Single swaps in a minibinder against a halobacterial zinc finger protein

The target was the small CPxCG-related zinc finger protein from Halobacteria.

Target sequence: MSCPDCGGEEAVFSVPEPLEEYTPEAALTLALCSNCLRVRPSENPPTEGISGPLAGAIPDGEGGAAVVVLVSLLDSLALNRSAIVDCLEYAERKGVDVQLTLNRLQQEATDPHFDVARRQEQLDSFL

Starting binder sequence: NKYIIEIFGKIAEYLQKRKNSLLNEQEEIKEKTGKKSKKLEKKIKIYRKLGFFFLKIYLYLEKREKKLKN

Modelled complex:
């Protein structure tokens, strides 16, 4: 519900089965903070529909959830290279533009804990 | 102006759709043969980079247009 680091409202996502191994503790659900963009395992049910926080940024469905998993991996791009590629390609196959989604997250997040634009360029150069 | 901004967005969207079609084809090849086609992988990377290039232009111009209106 509330982010333990900054108090921001969180959105909860179901992790697509193929991507479960890339989540912390192989979590089945993840919470994404709408203020700082931190991701953590969640016990709460997924936020339904587009009425929750970040509704304008993250597409519904497994493609959007794959971007959430990808965001959780950006803390260590070099260590998580293959996992990040897998999440990106999964989201792309579901029709989601990962770079556009990251840009929308940057626009809607209040105080991201990382430089989204810098990470987008690192992704582009590494892909 | 808005017309030019929309052109860049449409180009990025077209390149994204082409990339998605190739990604689906690559997945089918992997399921049938156990391997990804290297030729197709190169095409996917090209479309991804071009798509992001035009997307960046579109997003920059969209942001500048919003600033001018505010």

All structures and outcomes described here were computed, and none rests on a measurement of binding.

1. Arg48Tyr, in the binder's second helix, left predicted binding about the same. The arginine had lain against target Leu88 and Leu127 and formed a salt bridge with target Glu92. Tyrosine touched all three without the charge pairing, while new contacts appeared elsewhere, including hydrogen bonds from binder Asn20 and Asn24 to the backbone of target Arg93. These gains may have offset the lost bridge. The starting design was retained.

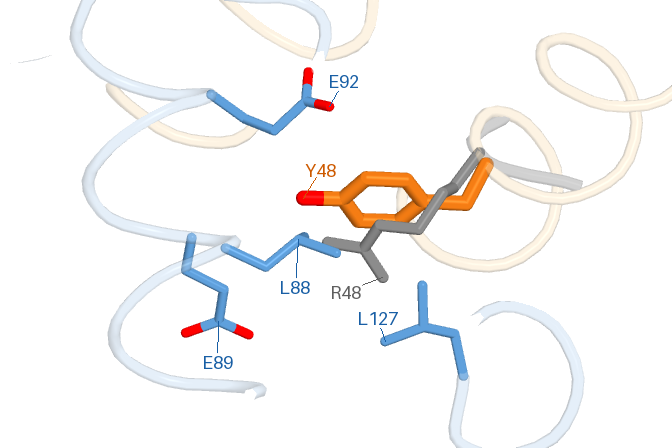
Arg48Tyr, with the old side chain in gray, the new one in orange and target Leu88, Glu89, Glu92 and Leu127 in blue. Throughout, dashed lines are the polar contacts of just the one model drawn; only those that persist from model to model count as bonds in the text.

2. Gln16Asn, in the first helix, was favored by the calculation. Both amides rested against target Asp97, but the hydrogen bond moved from the backbone of target Val96 to that of Gly95. The shorter side chain probably fitted this target loop better, and the variant became the best design so far.

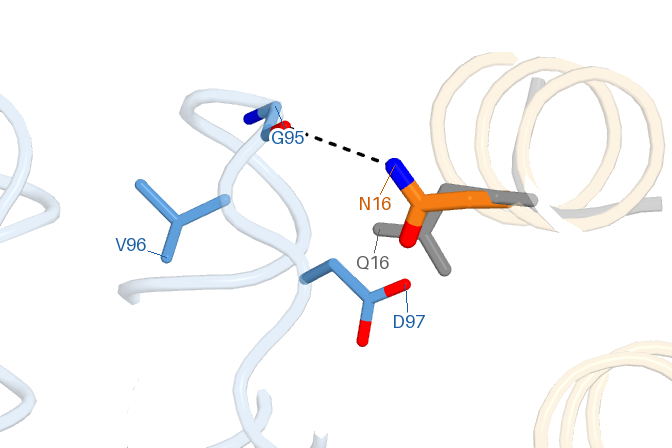
Gln16Asn beside target Gly95, Val96 and Asp97.

3. With Tyr58Ser, in the second helix, the modelled interaction became much weaker. The tyrosine had made no consistent contact with the target, yet the variant could not be placed reliably. Direct contacts did not explain this, although the ring may have supported the binder's own fold. Tyr58 stayed.

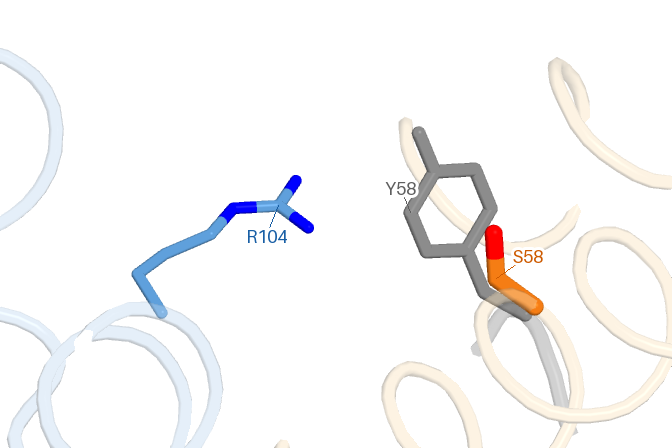
Tyr58Ser, with the variant superimposed on the earlier design's pose, near target Arg104.

4. Glu27Arg, in the first helix, was predicted to weaken binding greatly and was dropped. The glutamate had lain alongside target Arg93 in a salt bridge. The swap put a positive charge opposite another, which plausibly explains why no dependable binding arrangement emerged.

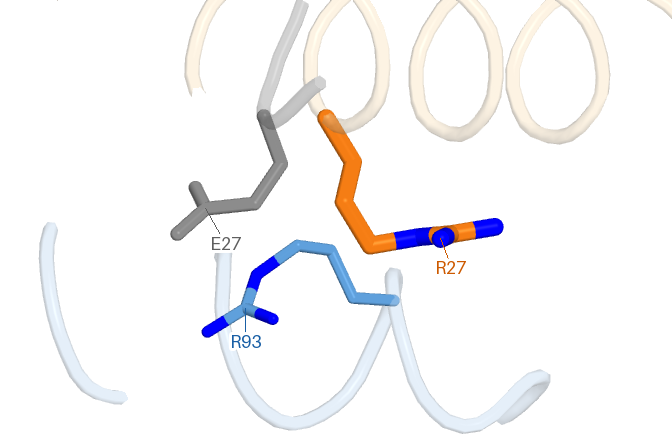
Glu27Arg with target Arg93.

5. Lys19Tyr, also in the first helix, was strongly disfavored by the calculation. Lysine had offered target Glu92 both close packing and an opposite charge. With a bulky, neutral ring there, the binder's position became uncertain, suggesting a need for a flexible, positive side chain. Lysine was kept.

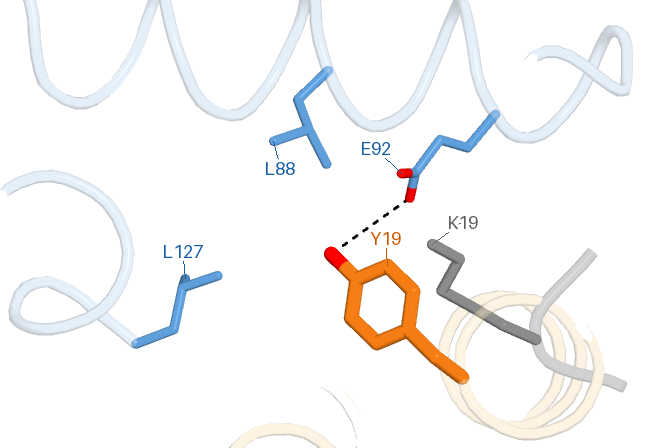
Lys19Tyr with target Leu88, Glu92 and Leu127.

6. Asn24Gln made the modelled interaction much weaker and was discarded. Lengthening this first-helix amide by one methylene removed its hydrogen bond to the backbone of target Arg93 and left it without a stable partner. Binder Asn20 also lost its bond to the backbone of target Glu92. Such bonds depend on distance and direction, so the extra reach may have disturbed both.

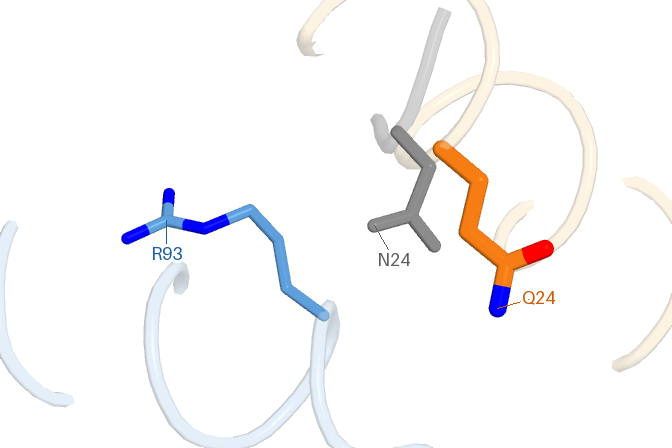
Asn24Gln near target Arg93.

7. Asn16His was predicted to weaken binding sharply. Histidine preserved both the hydrogen bond to the backbone of target Gly95 and the contact with target Asp97, so local contacts did not account for the result. Binder Asn20 again lost its bond to the target Glu92 backbone, perhaps because the larger ring shifted the helix. Asn16 remained.

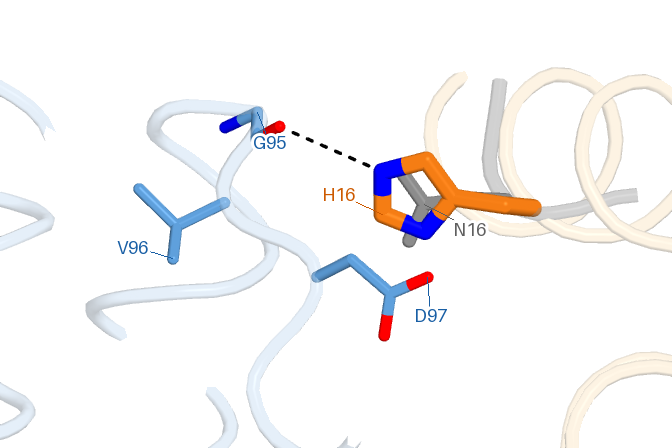
Asn16His beside target Gly95, Val96 and Asp97.

8. Leu59Asp, in the second helix, was heavily disfavored by the calculation and was set aside. Leucine had nestled against target Asn103, whereas the aspartate variant had no clear placement on the target. Partly burying a carboxylate costs it favorable contact with water, a likely penalty here.

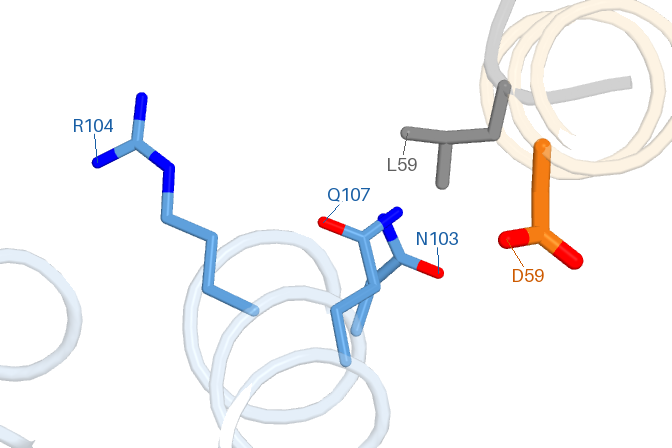
Leu59Asp with target Asn103, Arg104 and Gln107.

9. After Lys19Glu, the modelled interaction was far weaker. An acid replaced the lysine that had paired with target Glu92, and the complex could no longer be modelled with confidence. Repulsion probably contributed, though the earlier tyrosine result suggested that losing the lysine was costly in itself. The swap was rejected.

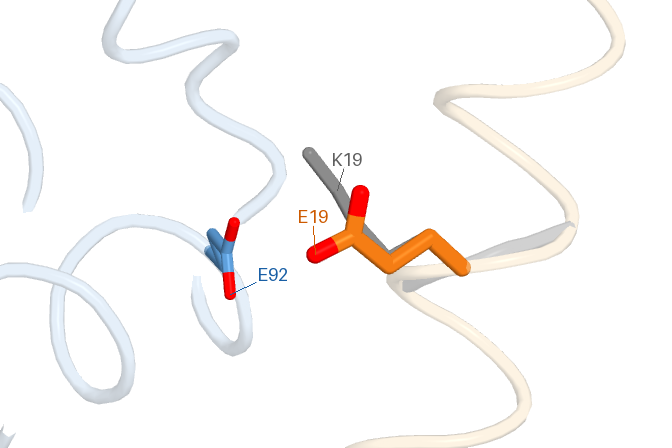
Lys19Glu, with the variant overlaid on the earlier design's pose, near target Glu92.

10. Lys36Tyr, in the binder's loop, was predicted to weaken binding by a wide margin and was not kept. The salt bridge to target Glu89 disappeared, and tyrosine found no lasting contact in its place. The bond from binder Asn20 to the target Glu92 backbone was lost too. The loop's charge may therefore have helped anchor this end of the interface.

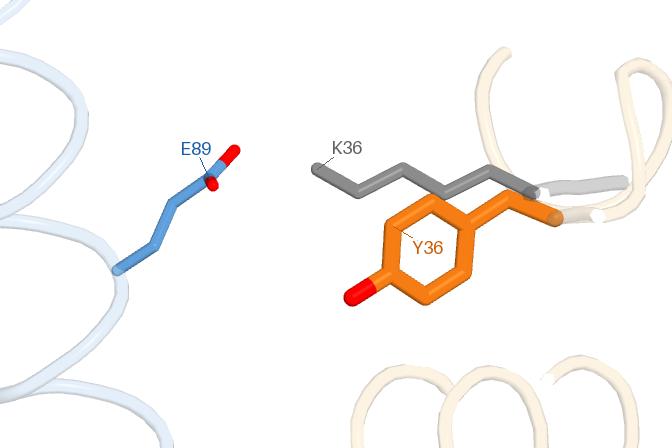
Lys36Tyr near target Glu89.

11. Phe52Tyr, in the second helix, was predicted to strengthen binding. Phenylalanine had sat against target Gln99, Gln120 and Asp124. Tyrosine kept the Gln99 and Asp124 contacts and added a hydrogen bond to target Glu121, so its hydroxyl appeared well suited to this polar patch. Although binder Glu41 came close to the like charge of target Glu89, this became the best design so far, carrying Asn16 and Tyr52.

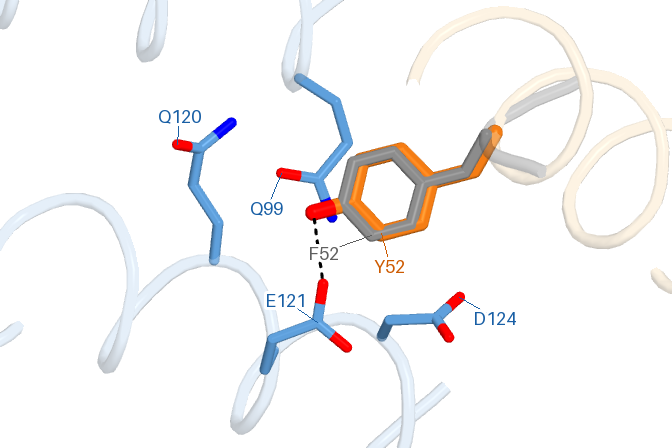
Phe52Tyr among target Gln99, Gln120, Glu121 and Asp124.

12. With Asn20Ser, in the first helix, the modelled interaction grew stronger. Serine maintained the hydrogen bonds to the backbone of target Glu92 and Arg93 while giving up contact with target Gly95. Binder Asn24 now leaned on target Arg93, and binder Glu41 was no longer close to target Glu89. The smaller residue may have let the helix settle more comfortably. Ser20 joined Asn16 and Tyr52 in the best design so far.

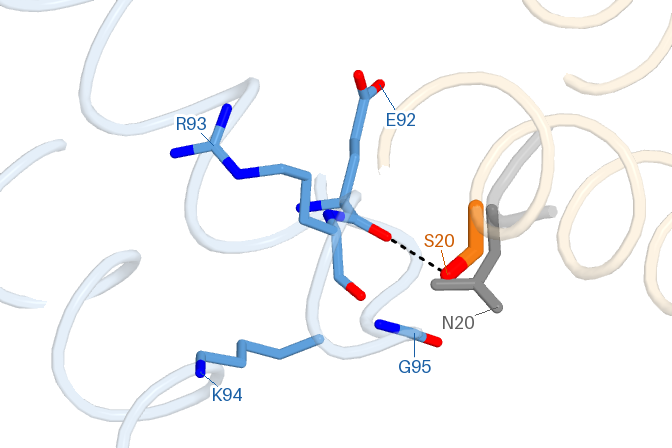
Asn20Ser beside target Glu92, Arg93, Lys94 and Gly95.

13. Lys36Arg was neither favored nor disfavored by the calculation. Arginine reproduced the salt bridge to target Glu89. Taken with the tyrosine trial, this implied that positive charge mattered more here than the exact group carrying it. Lysine stayed in place.

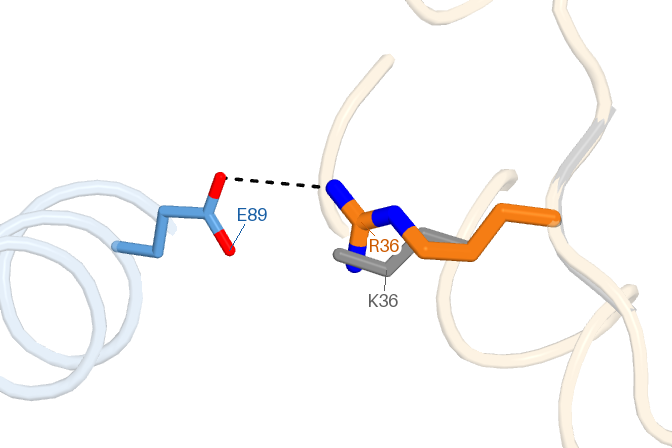
Lys36Arg with target Glu89.

14. Tyr52Arg was disfavored by the calculation. Arginine still touched target Gln99 and Asp124, and both it and binder Lys56 formed salt bridges to the latter. However, tyrosine's hydrogen bond to target Glu121 vanished, along with the contact of binder Leu23 with target Glu89 and the bond from binder Lys49 to the target Asp124 backbone. Extra charge pairs apparently could not replace the ring's fit, and tyrosine was retained.

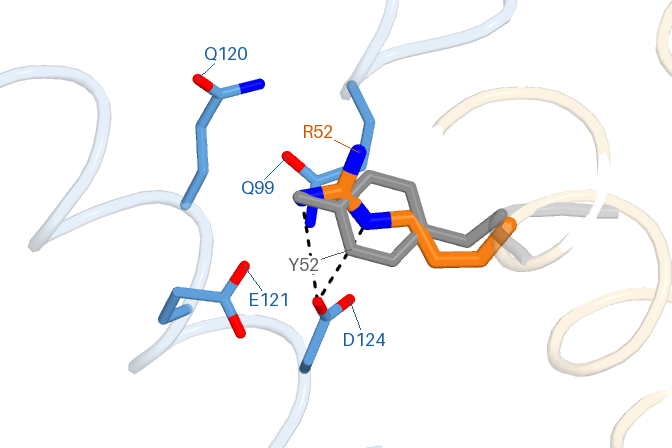
Tyr52Arg among target Gln99, Gln120, Glu121 and Asp124.

15. Lys45Thr, in the second helix, left the modelled interaction essentially unchanged and was not adopted. Either side chain only grazed target Leu127, consistent with a peripheral position. Binder Glu41 again approached target Glu89, without an evident cost.

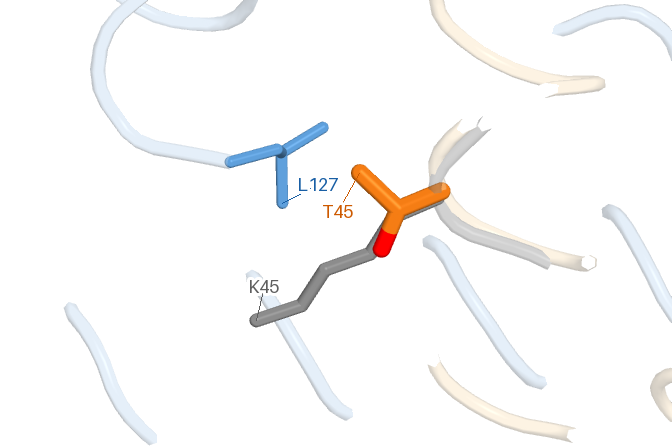
Lys45Thr near target Leu127.

16. Lys56His, in the second helix, was predicted to weaken binding. The salt bridge to target Glu121 gave way to a glancing contact with target Asp124. Binder Tyr52 also lost its hydrogen bond to target Glu121, and binder Leu23 its contact with target Glu89. Shorter and mostly uncharged at neutral pH, histidine was probably a poor partner for this acidic patch, and Lys56 remained.

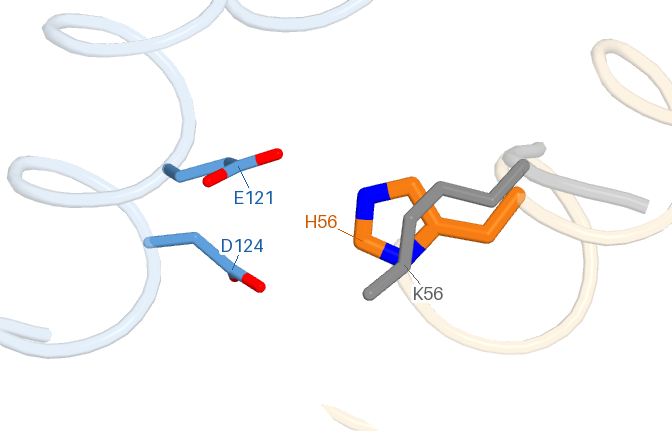
Lys56His with target Glu121 and Asp124.

17. Arg48Met weakened the modelled interaction. Methionine lay against target Leu88 and Leu127 but offered nothing to target Glu92, the arginine's salt-bridge partner. Tyrosine, tolerated here in the starting design, had also lacked charge but still touched Glu92, so some contact with that residue may be what mattered. Arginine was kept.

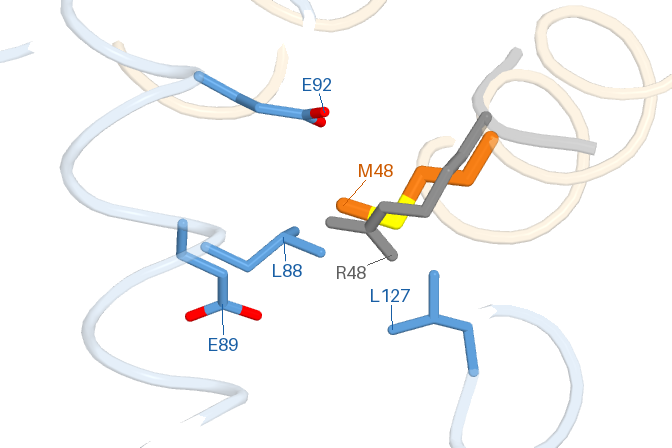
Arg48Met with target Leu88, Glu89, Glu92 and Leu127.

18. Leu59Pro was strongly disfavored by the calculation and was discarded. Proline scarcely reached target Asn103, where leucine had packed, and binder Leu23 lost touch with target Glu89. New contacts from binder Tyr52 and Glu62 to target Gln120 and Gln107, respectively, did not compensate. Lacking a backbone amide hydrogen, proline may also have distorted the helix.

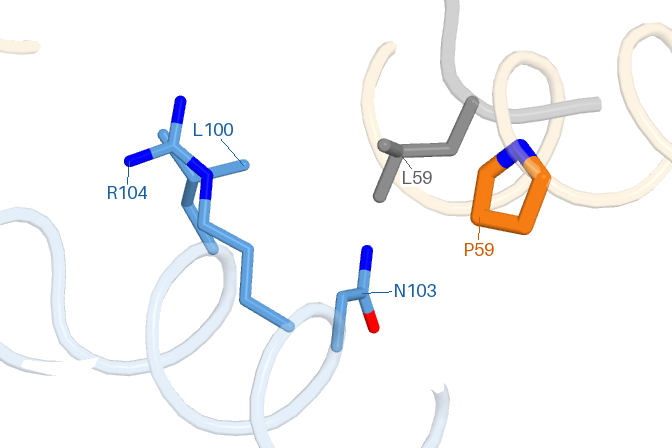
Leu59Pro near target Leu100, Asn103 and Arg104.

19. Leu23Asn, in the first helix, made no appreciable difference to predicted binding. Leucine's packing against target Glu89 and Glu92 was exchanged for a hydrogen bond to Glu92 and contact with target Arg93. The trade seemed roughly even on this charged surface, and leucine stayed.

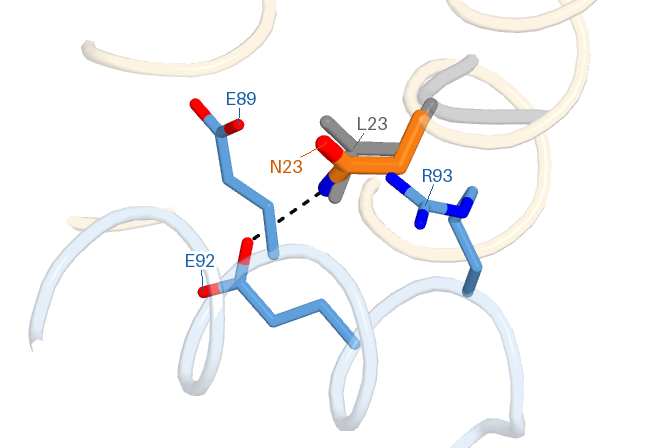
Leu23Asn beside target Glu89, Glu92 and Arg93.

The best design overall combined Gln16Asn, Asn20Ser and Phe52Tyr. The calculation favored it strongly over the start, and its interface was modelled with confidence.

Final binder sequence: NKYIIEIFGKIAEYLNKRKSSLLNEQEEIKEKTGKKSKKLEKKIKIYRKLGYFFLKIYLYLEKREKKLKN

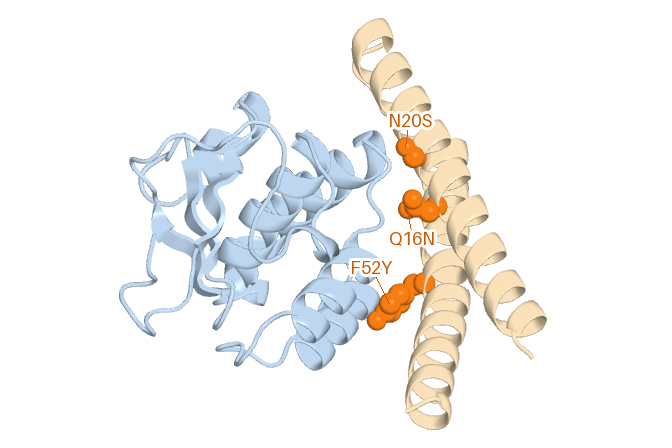
The whole final complex, with the target in pale blue, the binder in pale orange and the side chains that differ from the start as orange spheres.

Along the binder's first helix, the predictions favored short polar side chains that hydrogen-bond to the target's backbone: Asn16 to target Gly95, Ser20 to target Glu92 and Arg93, and Asn24 to target Arg93. Around these they favored complementary charges, with Lys19 facing target Glu92, Glu27 facing target Arg93, and lysine or arginine at position 36 facing target Glu89.

On the second helix, they favored a large residue at position 48 that reached both target Glu92 and Leu127, Tyr52 and Lys56 together engaging target Glu121, and a helix-compatible nonpolar residue, Leu59, against target Asn103. Binder Lys49, Leu55 and Glu62 also contacted the target but were never varied, while positions 23 and 45 each tolerated the polar replacement tried.

The predictions argued against reversing the paired charges at binder positions 19 and 27, removing those at 19, 36 and 56, enlarging the short backbone-binding residues, and placing aspartate or proline at 59. They also favored keeping binder Tyr58, even though it had no steady partner on the target.